# Editing a nanobody against ApaG

How can a nanobody grip a site made mostly of β-strands? The target is the Co2+/Mg2+ efflux protein ApaG from Alteromonadaceae, possibly one domain of it. The site mixes nonpolar side chains, arginines and exposed backbone beside a short loop, so a binder must cover greasy patches while finding partners for the polar groups it buries. All structures and binding effects here are computational predictions, with no experimental measurements behind them.

Target sequence: MQTTSDIVIEVNTQFIGQHTGDNVIRYAFTYHITMTNIGLEPLQLRNRYWLITDGNGDTQEVSGAGVVGEEPVIAPDESFEYRSGAVLDTPVGTMQGHYEFEFKDGTLFKAPINVFSLAVANALN

Starting nanobody: QVQLVESGGGLVQAGGSLRLSCAASGFPIILRIMYWYRQAPGKEREWVAAIIPLIGDTEYADSVKGRFTISRDNAKNTVYLQMNSLKPEDTAVYYCYVELSRDYWGQGTQVTVSA

This is the structural model for those sequences.
């Protein structure tokens, strides 16, 4: 049985705008993920999970197979990139979670994503 | 209830144009990224285009850049795909997609491009 952390995950975020509707203000962000296989075997992305926490401590969860309708196989020394979005009820919040990858033999492992911030550029001033 | 309904597909000759629509209900499109995908018979589903309806920012797959245009009408909660200079290899079922707490797909609309 092989346990490995062969995937490096890079995250870049951007505030894209706010919208007032239903008497509330919502803040939209994008996050750009790059997954790089630094191991010796191909890995297939099978599942994702996100925990999204806003500035009031309220949470949202996102889960499903793959990302953006794909379950890519990432070969050694190759990368897969995608962009997605999140909406918060506050101008700041966090995201954290994991991806699940599968080796060719069917063994699964979780690749954790350390918590990162979503913030309107001037919200911390 | 979240629902995505595609329309506007059909049969067209190579070099022709079609405009697809994706009418969304159960959520406001302005709060998400909206996507078009397509799947040709015997092939894997492939990404075509994406739009951020709040700001109008768009992205395209290399195979369709310069020929396809994604747009939206936020008041109608609808996303569009204008397909110009169509080729036989654009023949596929076209799907609208959104990520909320889970993945939502429309039922698709068939586009067939004859030589």
């Amino acid at each position: 049985m092989q346990t490995t952390s062969d995937i490096v995950i890079e995250v870049n975020t951007q505030f894209i705008g706010q919208h007032t509707g239903d008497n509330v203000i919502r803040y939209a962000f994008t996050y750009h993920i790059t997954m790089t296989n630094i191991g010796l075997e191909p890995l297939q992305l099978r599942n994702r999970y996100w925990l999204i926490t806003d500035g009031n401590g309220d949470t949202q969860e996102v889960s499903g197979a793959g990302v953006v309708g794909e379950e890519p196989v990432i070969a050694p020394d190759e990368s897969f990139e995608y962009r997605s979005g999140a909406v918060l009820d506050t101008p700041v919040g966090t995201m954290q979670g994991h991806y699940e990858f599968e080796f060719k033999d069917g063994t699964l492992f979780k690749a954790p994503i350390n918590v990162f911030s979503l913030a309107v550029a001037n919200a911390l001033n | 209830q979240v629902q995505l309904v595609e329309s506007g597909g059909g049969l067209v000759q190579a070099g022709g144009s079609l405009r697809l629509s994706c009418a969304a209900s159960g959520f406001p499109i302005i709060l998400r990224i909206m996507y078009w995908y397509r799947q040709a018979p015997g092939k894997e589903r492939e990404w075509v285009a994406a739009i951020i309806p709040l700001i109008g920012d768009t992205e395209y797959a290399d195979s369709v850049k310069g020929r396809f245009t994604i747009s939206r009408d936020n008041a109608k909660n609808t996303v569009y795909l204008q397909m110009n200079s169509l080729k036989p290899e654009d023949t596929a079922v076209y799907y609208c997609y959104v990520e909320l707490s889970r993945d939502y797909w429309g039922q698709g609309t068939q586009v067939t491009v004859s030589a």

Residues are numbered sequentially along each chain, without an antibody numbering scheme. Each variant is made from the best design so far and compared with it.

## L54E

L54E, in CDR2, leaves predicted binding about the same. Binder Leu54 rests against target Gly17, whereas glutamate only grazes Ile16 and Gly17. Binder Ile55 loses touch with Ile16, and binder Glu99 gains a hydrogen bond to target Tyr31. These shifts may offset each other, and leucine stays.

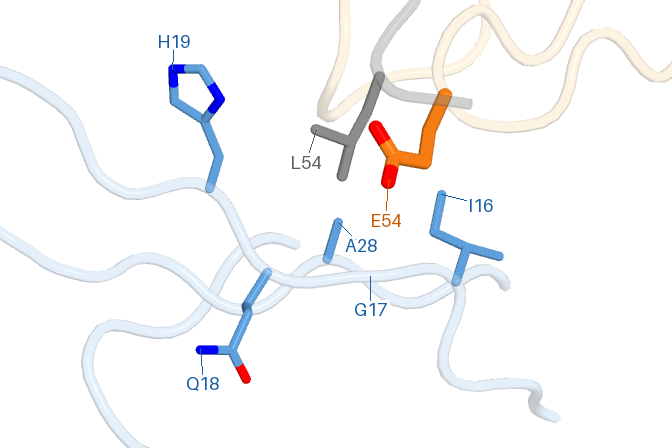
L54E beside target Ile16, Gly17, Gln18 and His19, with the old side chain gray, the new one orange and target residues blue. These views use one predicted model apiece and draw its polar contacts as dashes; a bond that most other predictions lack is treated as absent in the text.

## L31M

L31M, in CDR1, is disfavored by the calculation. Binder Leu31 lies against target Arg26 and Val87, but the methionine variant has no reliable placement. Methionine is also nonpolar, so its flexible, unbranched shape may be the difficulty.

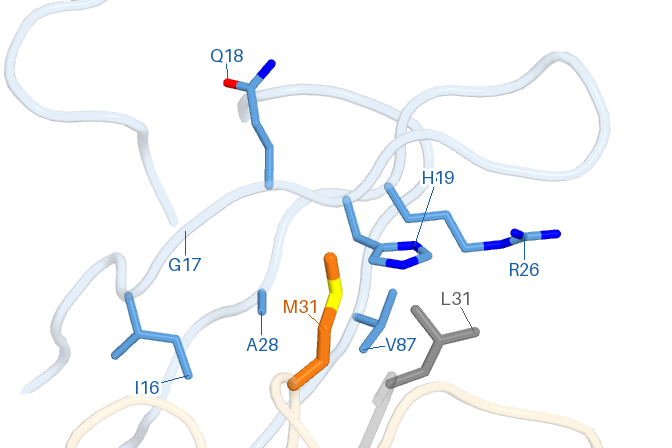
L31M with nearby target residues, including His19, Arg26 and Val87.

## E59D

With E59D, in CDR2, the modelled interface is about as good as before. The shorter acid keeps the salt bridge to target Arg83. Binder Asp57 gains contact with target Ile16, while binder Ile30 and Ile33 lose theirs with His19 and Ser84. Either acid appears able to reach the arginine, and glutamate is retained.

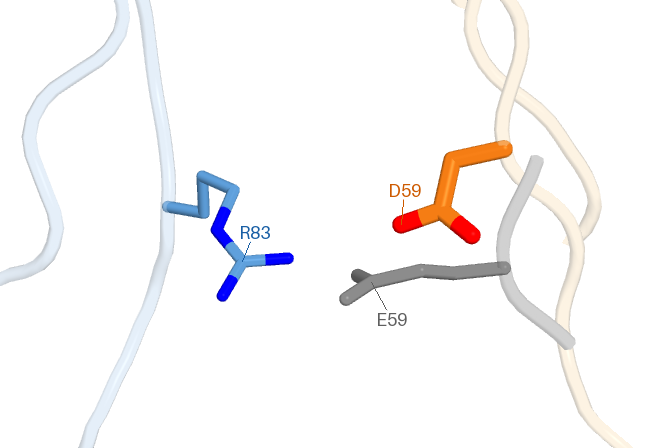
E59D and target Arg83.

## L31Y

L31Y makes little difference to predicted binding. The tyrosine covers target Arg26 and Val87, as leucine does, and also reaches His19. A rigid ring seems an adequate substitute on this patch, but the extra contact brings no clear gain, so Leu31 remains.

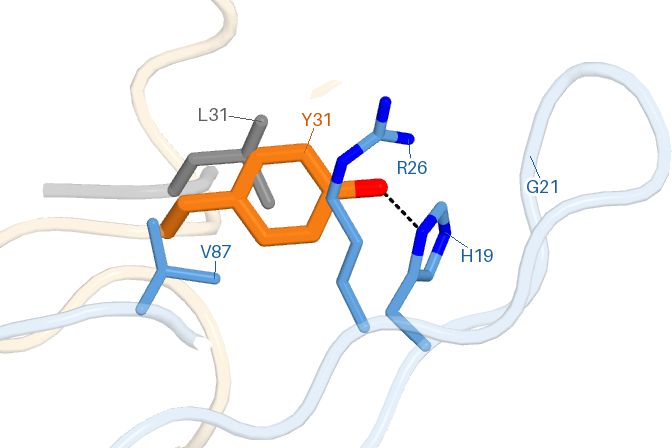
L31Y among target His19, Gly21, Arg26 and Val87.

## L31N

The L31N variant is a far poorer predicted binder. Leucine's fit against target Arg26 and Val87 gives way to an uncertain binding arrangement. Asparagine is similar in shape but polar, which suggests that this patch needs nonpolar surface.

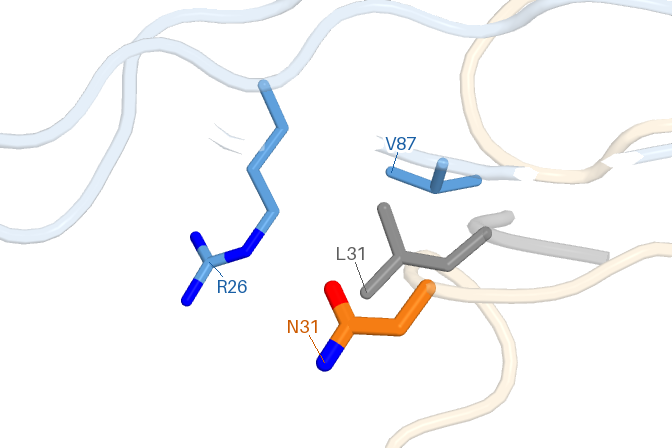
L31N next to target Arg26 and Val87.

## Y35E

The modelled interface deteriorates with Y35E, in CDR1. Binder Tyr35 leans on target Val68 and hydrogen-bonds to the backbone of Arg83. With glutamate, the complex cannot be placed with confidence. A shorter, charged side chain probably replaces neither the ring's surface nor its hydroxyl donor.

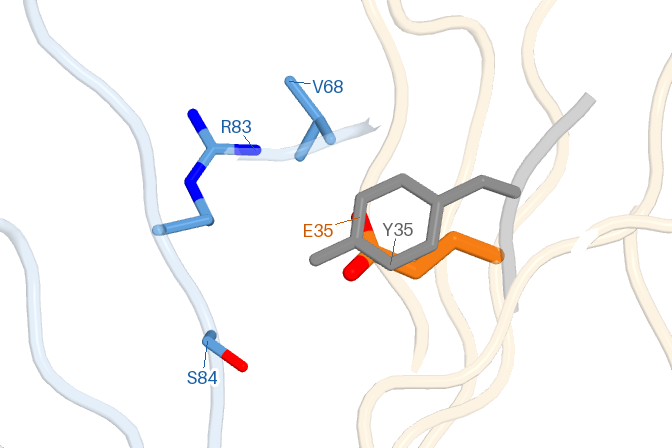
L31 and the rest aside, Y35E is shown with target Val68, Arg83 and Ser84.

## D103T

The calculation strongly disfavors D103T, in CDR3. Binder Asp103 forms a salt bridge with target Arg48, which neutral threonine cannot reproduce. No dependable pose emerges, so the importance of the lost charge is an inference.

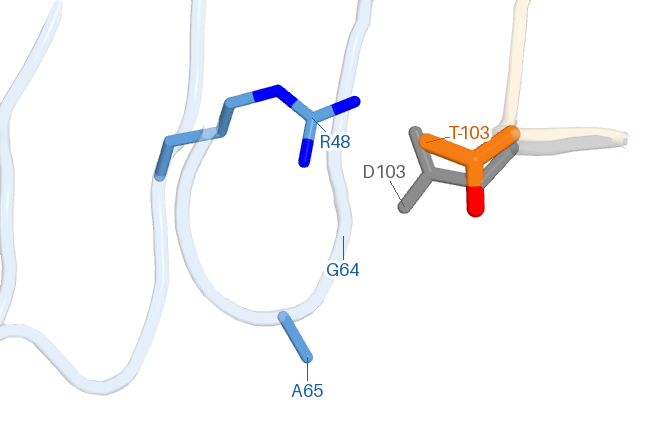
D103T near target Arg48, Gly64 and Ala65, with the variant laid onto the earlier design's pose.

## P53S

P53S, in CDR2, gives a far better predicted binder and becomes the best design so far. Neither proline nor serine makes lasting contact with the target, although binder Leu31 now also touches target His19. Removing proline's backbone restraint may let the loops settle better, but the contacts alone do not explain so large a gain.

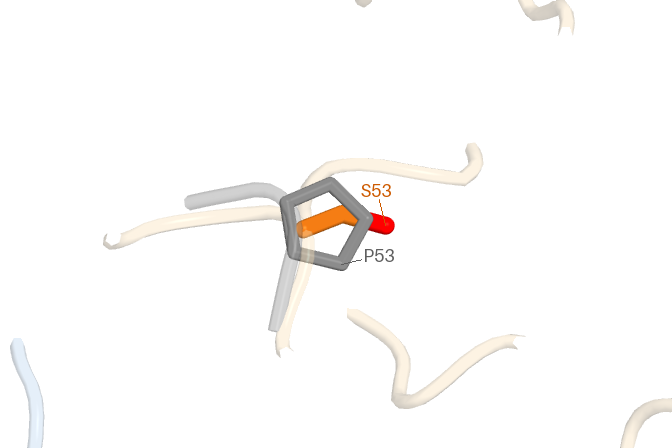
P53S, with no target residue close enough to be drawn.

## L31N on the P53S background

L31N is again strongly disfavored. Here binder Leu31 spans target His19, Arg26 and Val87, and asparagine once more leaves the pose unresolved. The same result in both backgrounds supports a need for nonpolar bulk.

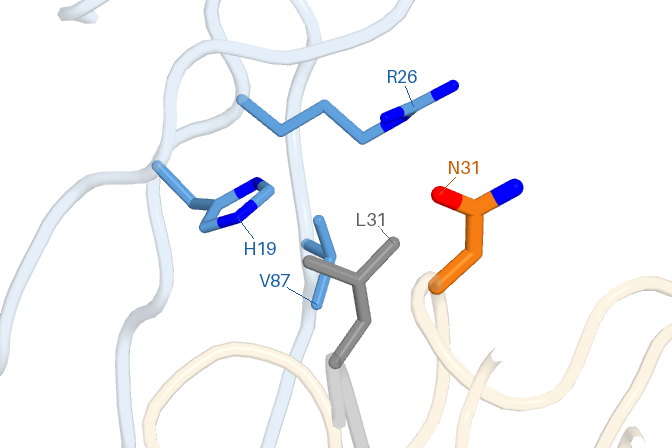
L31N with target His19, Arg26 and Val87.

## I33L

Predicted binding is essentially unchanged by I33L, in CDR1. Both isomers sit against target Ser84, suggesting that the position of the branch matters little here. Isoleucine is kept.

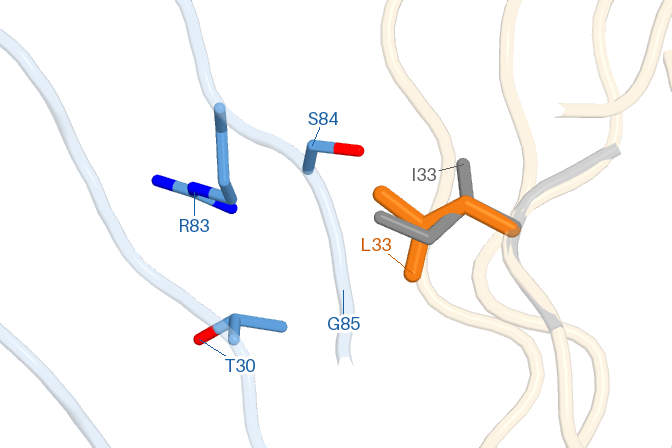
I33L beside target Thr30, Arg83, Ser84 and Gly85.

## D103S

With D103S, the modelled interface deteriorates sharply. The salt bridge to target Arg48 becomes a hydrogen bond. Binder Tyr97 gains a hydrogen bond to the backbone of target Gly69, while binder Glu99 leaves Val62, touches Val68 and bonds to its backbone. These new contacts apparently cannot make up for the missing charge pair.

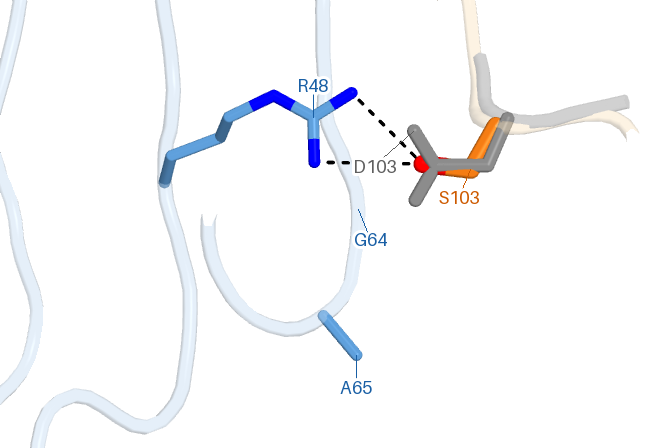
D103S alongside target Arg48, Gly64 and Ala65.

## Y97D

Y97D, in CDR3, yields a much poorer predicted binder. Binder Tyr97 covers target Val68, and the aspartate variant finds no convincing pose. A small, charged group is probably ill suited to replacing a ring against valine.

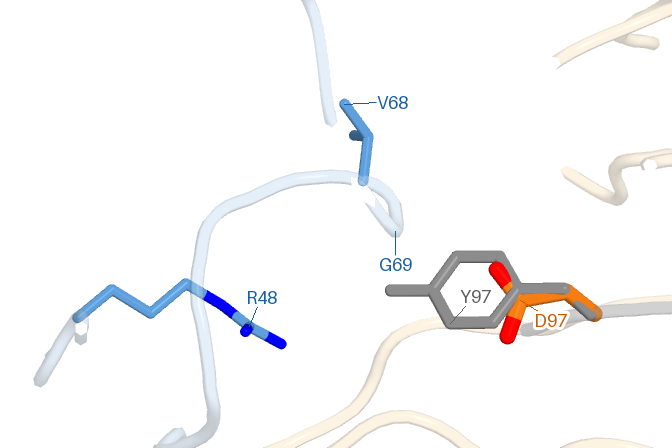
Y97D near target Arg48, Val68 and Gly69, with the variant laid onto the earlier design's pose.

## D103P

D103P is heavily disfavored by the calculation. Proline cannot form aspartate's salt bridge to target Arg48, and the binder's placement becomes uncertain. Backbone restraint may contribute, but the loss common to threonine, serine and proline is the negative charge.

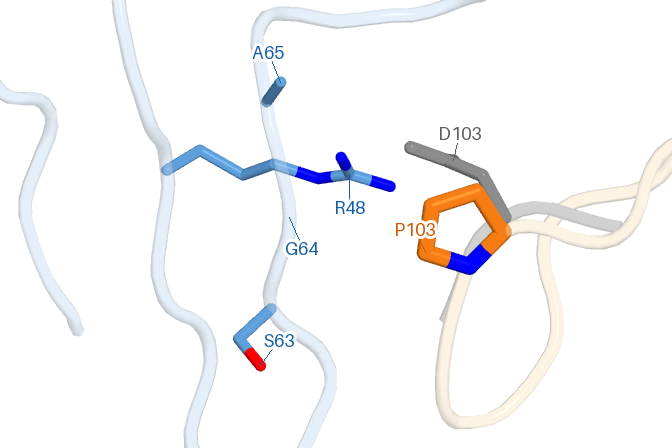
D103P with target Arg48, Ser63, Gly64 and Ala65.

## Y35L

The Y35L variant is a poorer predicted binder. Leucine holds no persistent target contact, giving up both the packing with Val68 and the hydrogen bond to the Arg83 backbone. Taken with Y35E, this suggests that the position needs tyrosine's reach, ring or hydroxyl, though these variants cannot separate them.

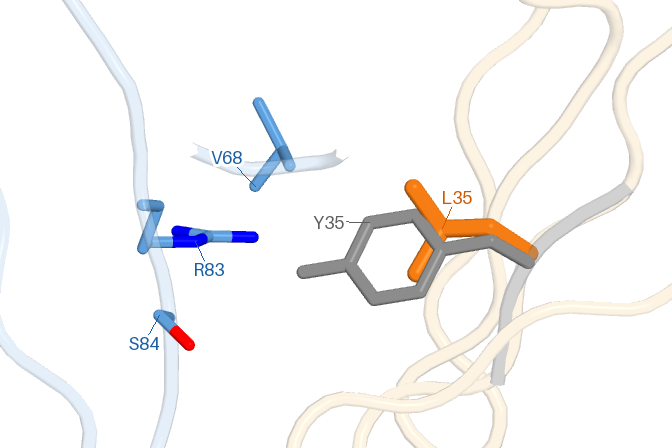
Y35L facing target Val68, Arg83 and Ser84.

## L54K

L54K is neither favored nor disfavored. In this background binder Leu54 touches target Ile16 and Gly17. Lysine keeps both contacts and adds a hydrogen bond to the Gln18 backbone. With either charge tolerated, the position looks permissive, and leucine stays.

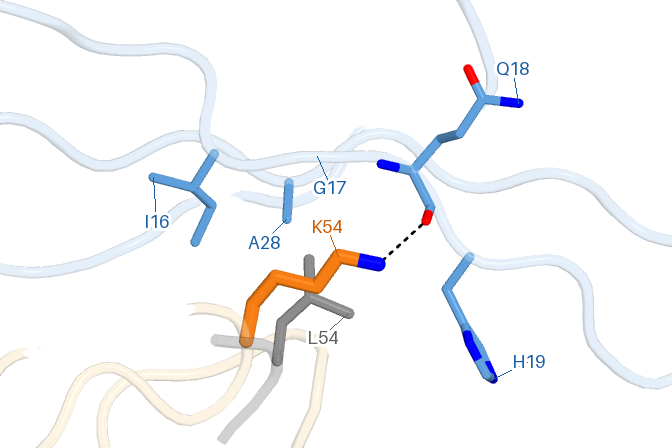
L54K beside target Ile16, Gly17, Gln18 and His19.

## T58P

The modelled interface improves with T58P, in CDR2, and the edit is carried forward with P53S. Neither residue engages the target consistently, so contacts do not explain the result. Proline might steady the backbone next to binder Glu59, which pairs with target Arg83.

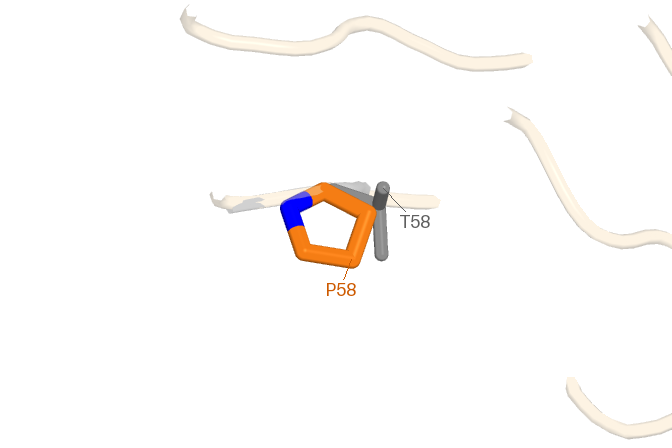
T58P, with no target residue near enough to be drawn.

## S101Q

S101Q, in CDR3, has about the same predicted binding. Serine and glutamine both hydrogen-bond through their backbone to the backbone of target Ser63. That bond needs no particular side-chain group, which may explain the tolerance. The edit is not kept.

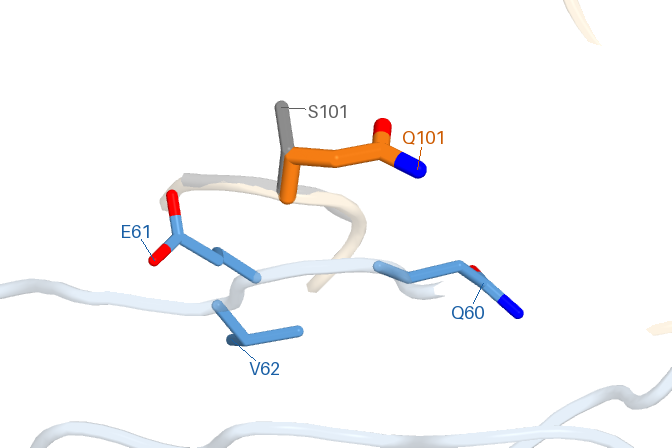
S101Q near target Gln60, Glu61 and Val62.

## S101N

S101N is favored by the calculation and joins P53S and T58P in the best design so far. The backbone bond to target Ser63 persists, with no new contact to account for the gain. Since glutamine does not help, an amide alone seems insufficient. The shorter asparagine may better suit the local loop conformation.

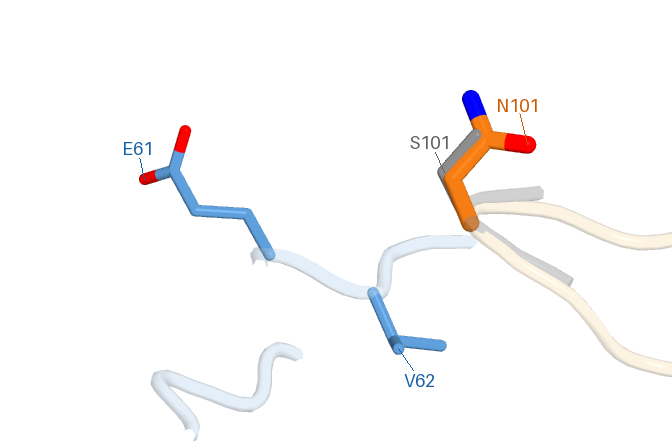
S101N near target Glu61 and Val62.

## I30G

I30G, in CDR1, makes the modelled interface deteriorate markedly. Binder Ile30 rests on target His19, whereas glycine has no stable contact. E59D also loses this contact, with little effect, so glycine's added flexibility may matter as well as the missing side chain. Isoleucine remains.

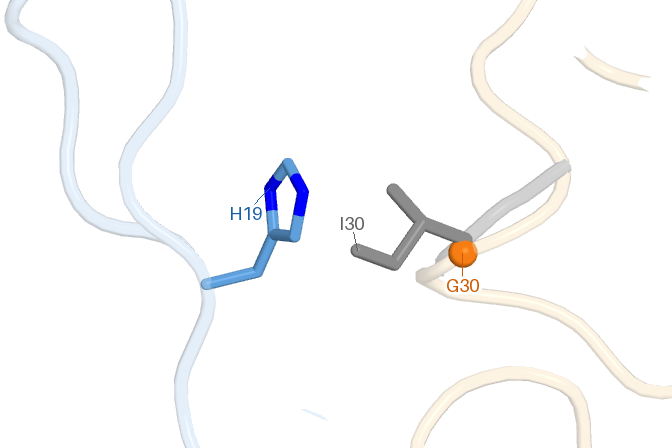
I30G and target His19.

## The resulting design

The overall best design is P53S/T58P/S101N, a far better predicted binder than the start, with a confidently modelled interface.

Final sequence: QVQLVESGGGLVQAGGSLRLSCAASGFPIILRIMYWYRQAPGKEREWVAAIISLIGDPEYADSVKGRFTISRDNAKNTVYLQMNSLKPEDTAVYYCYVELNRDYWGQGTQVTVSA

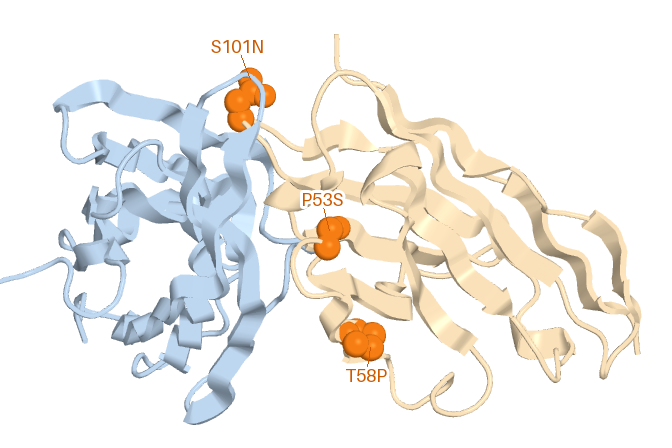
The whole final complex, with the target pale blue, the binder pale orange and side chains that differ from the start as orange spheres.

## What this target wants from a binder

The predictions favor acids facing the target's arginines. Binder Asp103 pairs with Arg48, and every neutral replacement tried is strongly disfavored. Binder Glu99, never edited, also pairs with Arg48 and hydrogen-bonds to target Tyr31 and Ser84. Opposite Arg83, binder position 59 accepts either acid.

They also favor tyrosines at binder positions 35 and 97 around target Val68, with Tyr35 bonding to the Arg83 backbone. The target's His19, Arg26 and Val87 patch is best served by binder Ile30 and leucine or tyrosine at 31. Binder framework residues Tyr37, Arg45 and Trp105 meet the target's Val68–Gly69 loop, and binder Ile52 and Ile55 cover Ile16, though none of these is tested. Binder position 54 tolerates either charge, and 33 takes isoleucine or leucine.

The predicted gains come from binder Ser53, Pro58 and Asn101, none of which has a steady side-chain contact with the target, suggesting that loop conformation matters. The calculations argue against removing the charge at binder position 103, putting acids at 35 or 97, and using leucine at 35, methionine or asparagine at 31, or glycine at 30.